The target is a bacterial protein containing a GntR-type helix-turn-helix domain. The binding site is mostly helical, with contributions from loops and a strand, and it mixes hydrophobic patches with charged side chains.

Target sequence: MHIQLDFRSGQPIYLQIVEQIRQMVVSGELRPGDQLPTIRQLATDLRVNFNTVARAYRLLDEAGLISTQHGRGTYVWEAPSTESPQQLRWQGLEGLMNYCIQEALRLGYATGEIRQAFEGQLKTTEERDYDEEERG

The starting design is an 87-residue minibinder: SAENISDEEIRRLLEFLLVKVKLQYFATRNMKERMVRKVRENPELRRKLVELYRKARAGEASNKEINRFLAELGFYAWLAIPFLELQ

A model of the two together, with the target as the first chain:
């Protein structure tokens, strides 16, 4: 398991740990039943506070991705069926989009307004990516 | 009883659990219908749903228990962690 932290990022360290473990499961690099390092081992390896790793592991455990069992340690939870990497990636994107849409509807925006705002922001993002490639 | 709950009752119980763990907006209509179908087709999952619902109503179900049950239905709460932390 290979985690690289960015201490200059605006993202909290514990969320970086969570995100990278999540990405390893989505990609298939970590599979159901695979062992994770102990909190102490990972904290030592990453040179971060024990409580930072503990918080990341607690979030992953509460969300049902990992489990800790006496005598076995910490491992990726073994769900009855395994989704493909593409299915997991798609579920994540669909969920994110639905969350944003449902929040906008609750605040009173019409679907046409939501579509227009989304399309506008996506276009801005595509223009930024194009500009970065030209500079590249 | 658990053995004879209707699709509409399955939807209601699943919605309660999703609201309890704050995932109701992350779960699309299609995701919810897939979960309903899995519960309808599997008596063990129907029993688990009813038992977990009773436990959750009593304030005795952990988020871990609920999220693991949802994962058995193909809905993975851990895909939503960044948004749950923003709340």
């Amino acid at each position: 398991m290979h985690i690289q932290l960015d201490f200059r990022s605006g993202q909290p360290i514990y969320l970086q740990i969570v995100e990278q473990i999540r990405q390893m499961v989505v990609s298939g690099e970590l599979r159901p039943g695979d062992q994770l390092p102990t909190i102490r081992q990972l904290a030592t390896d990453l040179r971060v506070n024990f409580n930072t790793v503990a918080r990341a592991y607690r979030l992953l455990d509460e969300a049902g991705l990992i489990s800790t069992q006496h005598g076995r340690g910490t491992y990726v939870w073994e769900a009855p069926s395994t989704e493909s990497p593409q299915q997991l990636r798609w579920q994540g994107l669909e969920g994110l989009m639905n969350y944003c849409i449902q929040e906008a509807l609750r605040l009173g925006y019409a679907t046409g307004e939501i579509r227009q705002a989304f399309e506008g922001q996506l276009k801005t993002t595509e223009e930024r990516d194009y500009d970065e490639e030209e500079r590249g | 009883s658990a053995e004879n709950i209707s699709d509409e009752e399955i939807r209601r119980l699943l919605e309660f659990l999703l609201v309890k763990v704050k995932l109701q907006y992350f779960a699309t209509r299609n995701m919810k219908e897939r979960m309903v179908r899995k519960v309808r087709e599997n008596p063990e999952l129907r029993r688990k749903l009813v038992e977990l619902y009773r436990k959750a109503r009593a304030g005795e179900a952990s988020n871990k228990e609920i999220n693991r049950f949802l994962a058995e239905l193909g809905f993975y709460a851990w895909l939503a962690i960044p948004f749950l932390e923003l709340q």

All structures and outcomes here are computed predictions, not measurements. Each round mutates the template, meaning the best design so far, and is compared with it.

Is the target predicted to be bound less tightly after the binder mutations Ala77 to Trp and Trp78 to Val? Yes, less tightly. In the binder's fifth helix, Trp78 lies against the target's Arg22, Val25, Val26, Leu65 and Leu88, whereas the small valine reaches only Arg22 and Leu65. The new tryptophan next door adds contact with the target's Gly64, apparently too little to compensate.

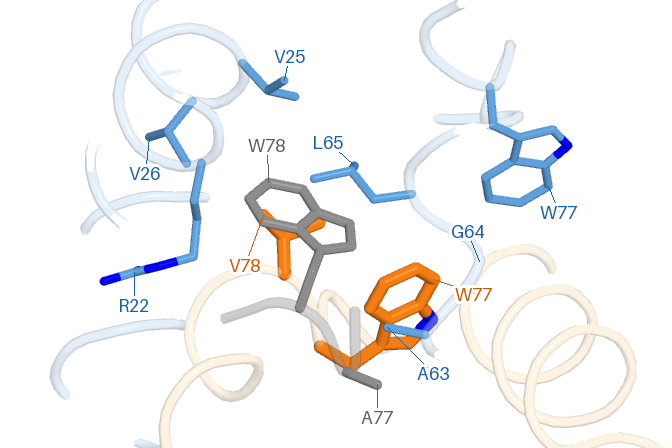
Trp78 to Val and Ala77 to Trp near the target's Arg22, Val25, Val26 and Gly64, with old side chains gray, new ones orange and target residues blue. Throughout, dashed lines are the polar contacts of just the one model drawn; only those that persist from model to model count as bonds in the text.

Do Lys38 to Phe and Glu72 to Asn render the binder less effective in the model? No, about equally effective. Position 38, in the second helix, has no lasting target contact either way. In the fourth helix, asparagine rests on the target's Pro80 as glutamate did, suggesting that the charge is dispensable.

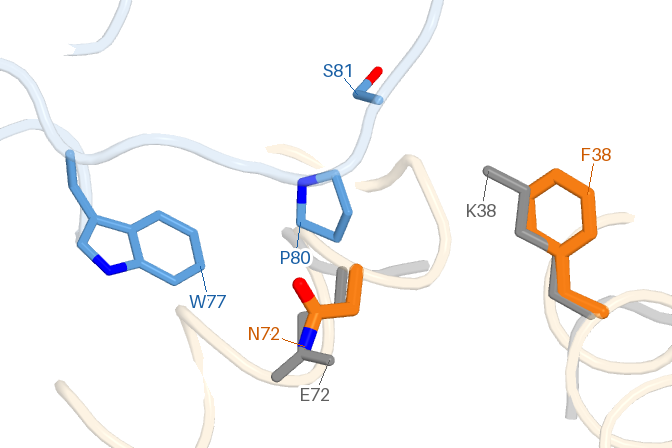
Glu72 to Asn and Lys38 to Phe, with the target's Trp77, Pro80 and Ser81.

What do Asn63 to Arg and Leu79 to Gly do to predicted recognition? It suffers badly. Position 63 only grazes the target's Glu62, before and after. Leu79 sits against the target's Gln91 and Gly92 and hydrogen-bonds through its backbone to Arg22. Glycine loses all of this and may also loosen the fifth helix, making it the likelier cause.

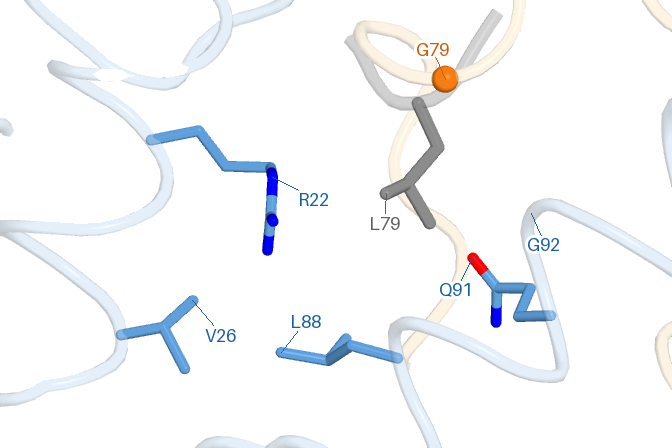
Leu79 to Gly beside the target's Arg22, Gln91 and Gly92.

With Tyr25 to Lys and Phe26 to Tyr, is the binder predicted to hold on as well as before? Yes, about as well. Lysine keeps this loop's backbone hydrogen bonds to the target's Asn98 and Tyr99. It gains a salt bridge to Glu103 but approaches the positive Arg106, effects that may cancel. The binder's Tyr26 still covers the target's Gly95 and also meets Tyr99.

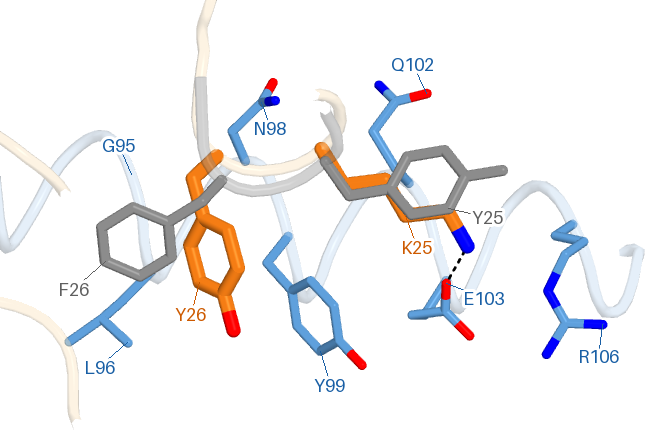
Tyr25 to Lys and Phe26 to Tyr along the target's Gly95, Tyr99, Glu103 and Arg106.

Compared with the template, do Ala27 to His and Leu79 to Asn improve predicted binding? No, it is on a par. The loop's bond from position 27 to the target's Asn98 uses the backbone, so it survives. Asparagine still touches the target's Gly92 and hydrogen-bonds to Arg22, so position 79 need not be hydrophobic.

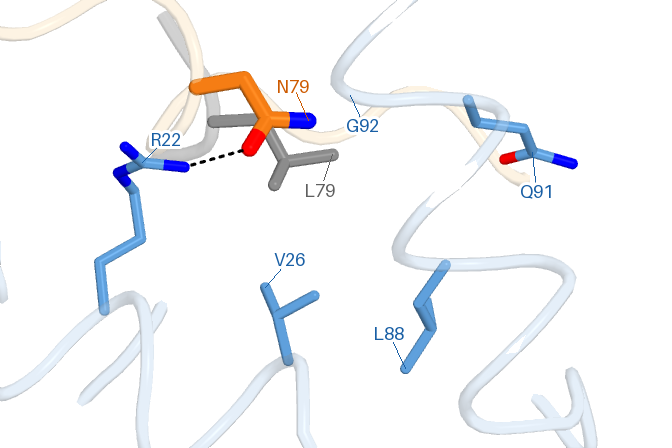
Leu79 to Asn near the target's Arg22 and Gly92.

Would you expect Phe26 to Tyr and Trp78 to Asn to help the binder engage the target? No, they are predicted to hinder it. Tyr26 stays on the target's Gly95 and was tolerated earlier, so suspicion falls on Asn78. Small and polar, it gives up the target's hydrophobic Val25, Val26 and Leu88.

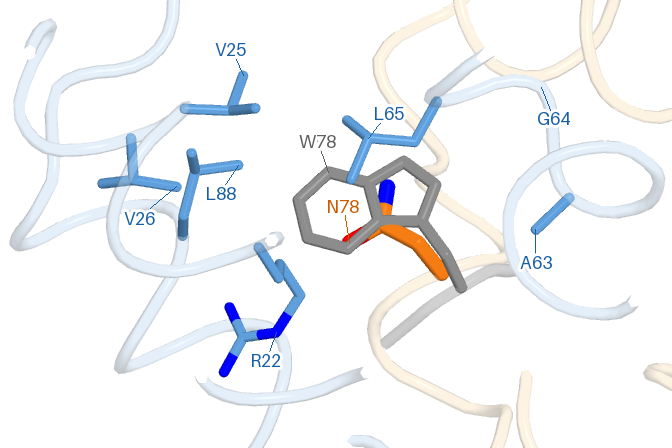
Trp78 to Asn facing the target's Arg22, Val25, Val26, Leu65 and Leu88.

Will the modelled grip loosen after Asn67 to Phe and Ala77 to Leu? Yes, greatly. Asn67, in the fourth helix, hydrogen-bonds to the backbone of the target's Glu62, which phenylalanine's ring cannot do. Leucine, though larger than alanine, scarcely meets the target's Ala63, and the binder's Arg68 loses its bond to the target's Ser67. Either mutation could be responsible.

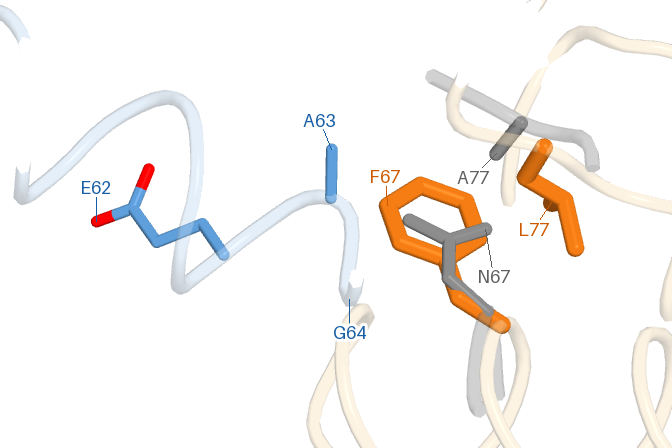
Asn67 to Phe and Ala77 to Leu beside the target's Glu62, Ala63 and Gly64.

Do Pro82 to Gly and Phe83 to Trp make the binder less effective in the prediction? Yes, far less, and it can no longer be placed reliably on the target. Pro82 only brushes the target's Glu19 and Arg22, but its rigid ring may shape the fifth helix. Tryptophan may also be too bulky where Phe83 meets the target's Leu96 and Tyr99.

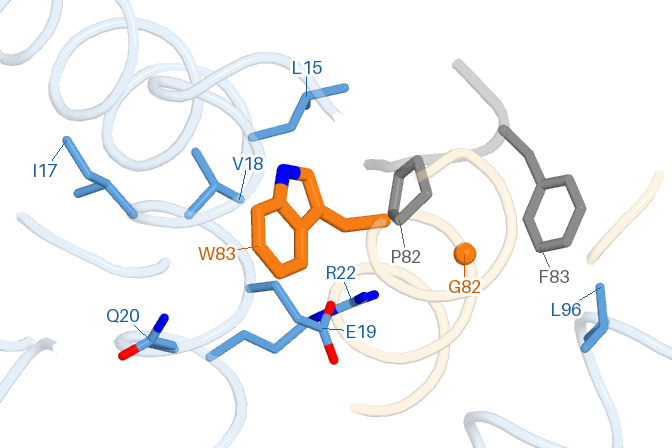
Pro82 to Gly and Phe83 to Trp, laid onto the template's pose, near the target's Glu19, Arg22 and Leu96.

How does predicted recognition respond to Phe16 to Ala and Trp78 to Phe? It looks essentially the same. Position 16, in the first helix, stays off the interface. Phe78 keeps steady contact only with the target's Leu65, so the contacts do not explain why it fares better than valine or asparagine. Aromatic character may be what counts.

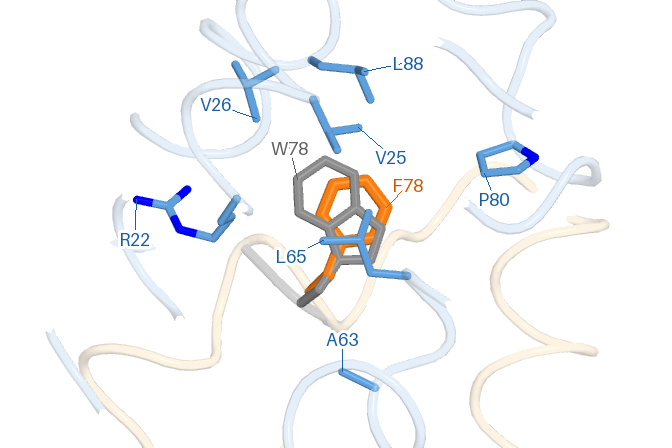
Trp78 to Phe among the target's Arg22, Val25, Val26 and Leu65.

Does the variant with Asn63 to Asp and Arg68 to Val hold on as well in the model? Yes, about as well. Position 63 remains peripheral. Valine still leans on the target's Trp77, and although arginine's hydrogen bond to the target's Ser67 disappears, the binder's Lys64 picks up that partner.

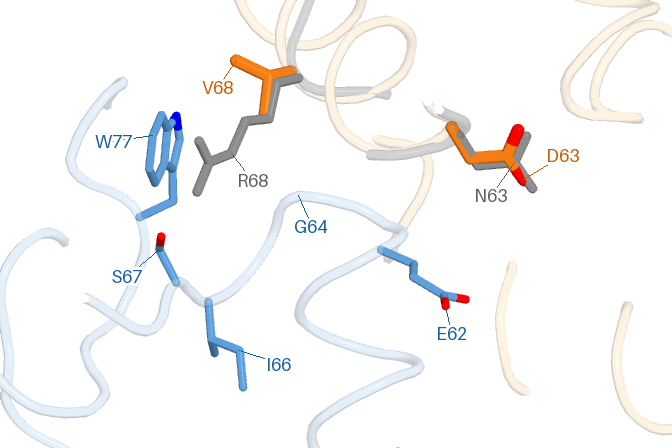
Arg68 to Val and Asn63 to Asp near the target's Glu62, Ser67 and Trp77.

Is predicted binding better than the template's with Leu79 to Lys and Pro82 to Ile? No, it declines sharply, leaving no trustworthy placement. Lysine would bring a positive charge near the target's Arg22, where leucine was neutral. The proline is also gone again, which hints at a structural role without isolating it.

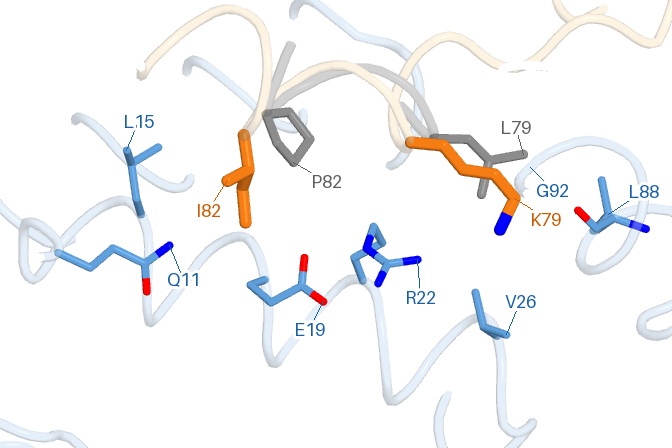
Leu79 to Lys and Pro82 to Ile, with the target's Glu19, Arg22 and Gly92.

Should Lys64 to Ala and Asn67 to Asp help engagement? No, they are expected to hinder it. Alanine gives up the fourth helix's salt bridge from position 64 to the target's Asp61, though the binder's Arg68 forms one instead. Aspartate lacks asparagine's hydrogen-bond donor for the target's Glu62 backbone and brings negative charge to an acidic patch.

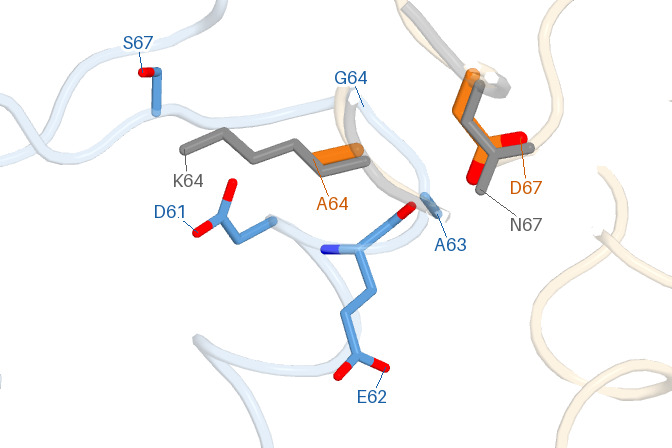
Lys64 to Ala and Asn67 to Asp beside the target's Asp61, Glu62 and Ala63.

Is the target held less tightly in the model after Lys64 to Arg and Tyr76 to Leu? Yes, less tightly. Arginine preserves the salt bridge to the target's Asp61, though not the packing against it. In the loop before the fifth helix, leucine keeps the target's Leu88 but loses Glu83 and a backbone bond to Gln91, perhaps for want of tyrosine's reach.

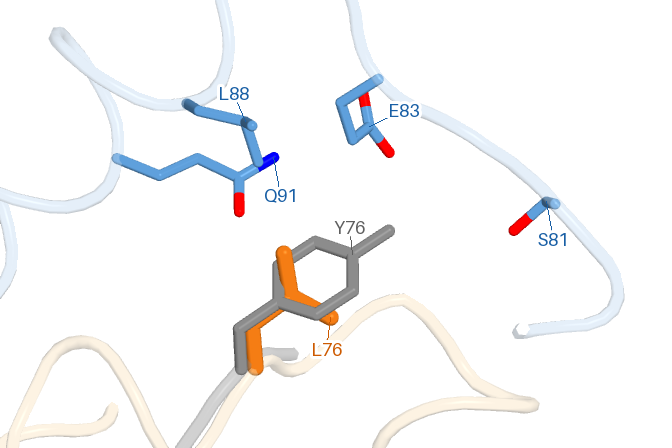
Tyr76 to Leu near the target's Glu83, Leu88 and Gln91.

Do Tyr76 to Ile and Leu79 to Asp reduce the binder's predicted effectiveness? Yes, greatly. Isoleucine abandons tyrosine's partners for the target's Leu65. Aspartate stays on the target's Gly92 and forms a salt bridge with Arg22, but an attractive charge pair does not guarantee a gain, since partly burying a charge can be costly.

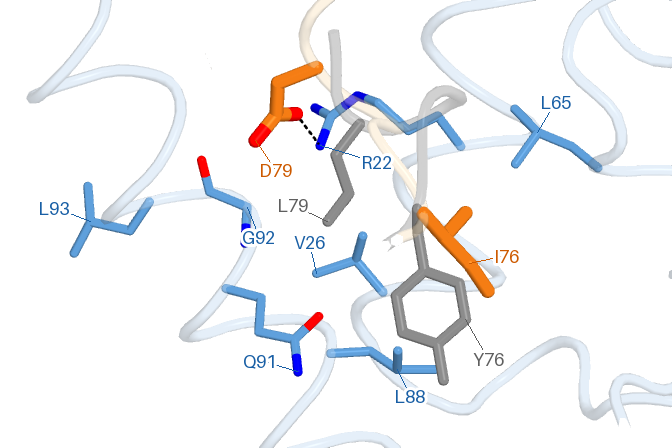
Leu79 to Asp and Tyr76 to Ile among the target's Arg22, Leu65, Leu88 and Gly92.

What happens to modelled recognition with Phe26 to Met and Asn67 to His? It suffers badly. Methionine keeps the target's Gly95 and adds Tyr99, but histidine loses the bond to the Glu62 backbone. The whole binder shifts, parting its Ala27 from the target's Asn98 and its Trp78 from Arg22.

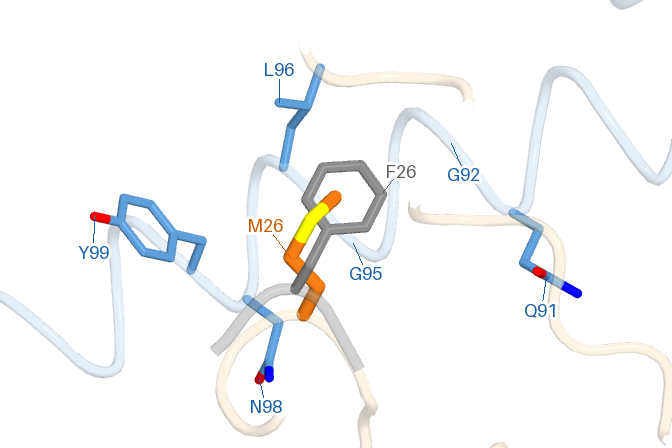
Phe26 to Met near the target's Gly95, Asn98 and Tyr99.

With Phe83 to Val and Glu85 to Tyr, is the binder predicted to hold on as well as before? Yes, and even better, so this becomes the template. In the fifth helix, valine keeps the target's Tyr99 but releases Leu96. Tyrosine retains Leu59 while giving up Leu15 and glutamate's polar links to Tyr14 and Arg55. These mostly lost contacts do not explain the gain, though an uncharged residue may suit the leucine patch better.

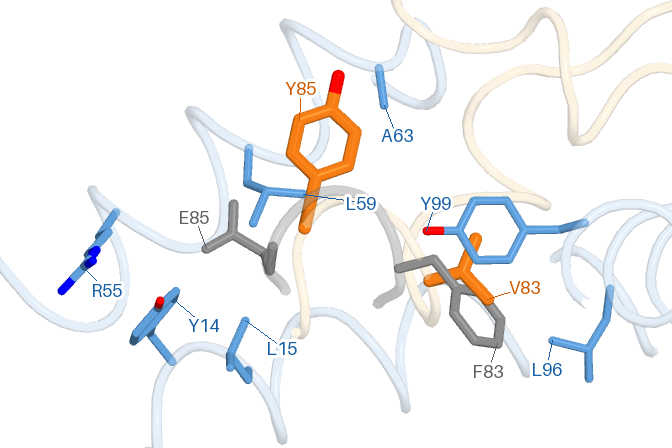
Glu85 to Tyr and Phe83 to Val, with the target's Tyr14, Leu15, Arg55, Leu59, Leu96 and Tyr99.

Compared with this template, do Glu72 to Ala and Tyr85 to Ile improve predicted binding? Yes, it improves, and both are kept. Alanine lets go of the target's Pro80, while isoleucine trades Leu59 for Leu15 and the binder's Gln87 settles against the target's Tyr99. A compact hydrophobic residue plausibly fits position 85, but the two mutations cannot be credited separately.

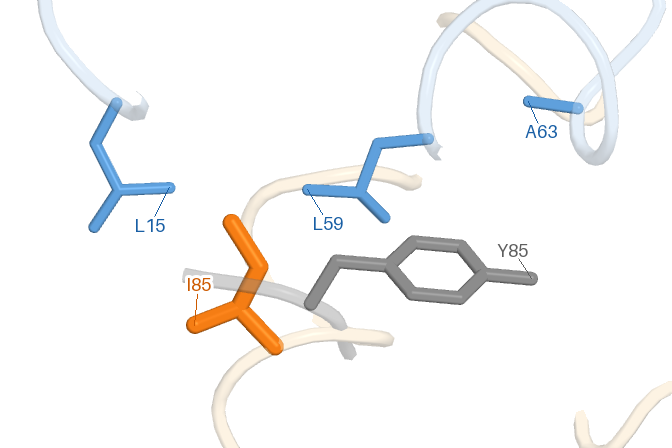
Tyr85 to Ile near the target's Leu15, Leu59 and Ala63.

This design is the best overall. It carries Glu72 to Ala, Phe83 to Val and Glu85 to Ile, has a confidently modelled interface, and is predicted to bind far better than the start.

Final sequence: SAENISDEEIRRLLEFLLVKVKLQYFATRNMKERMVRKVRENPELRRKLVELYRKARAGEASNKEINRFLAALGFYAWLAIPVLILQ

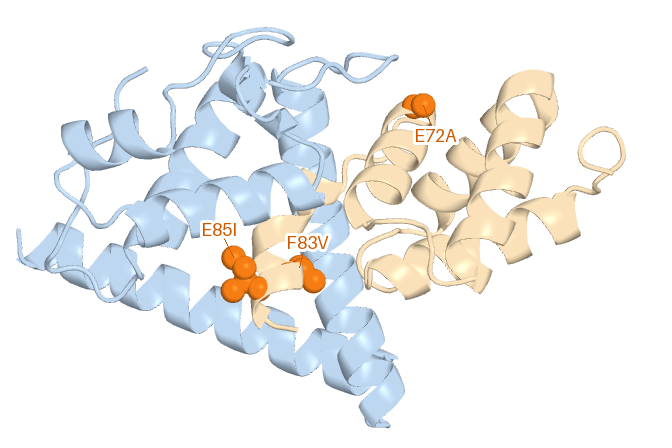
The final complex, with the target pale blue, the binder pale orange and side chains that differ from the start as orange spheres.

What does this target want? Because the mutations came in pairs, each preference is an inference. The predictions favor an aromatic residue at binder position 78, facing the target's patch around Val25, Val26 and Leu65, and modest hydrophobic residues at 83 and 85, against its Leu96, Tyr99 and Leu15. They favor keeping the binder's Asn67 for the target's Glu62 backbone, Lys64 for Asp61, Tyr76 for Glu83 and Leu88, and Pro82 beside Arg22. Position 79 does best with a neutral, medium-sized side chain such as leucine or asparagine. The binder loop at 25 to 27 tolerates some variation while its backbone stays bonded to the target's Asn98 and Tyr99. The predictions argue against small residues at 78, glycine or a charge at 79, and replacing Asn67, Tyr76 or Pro82.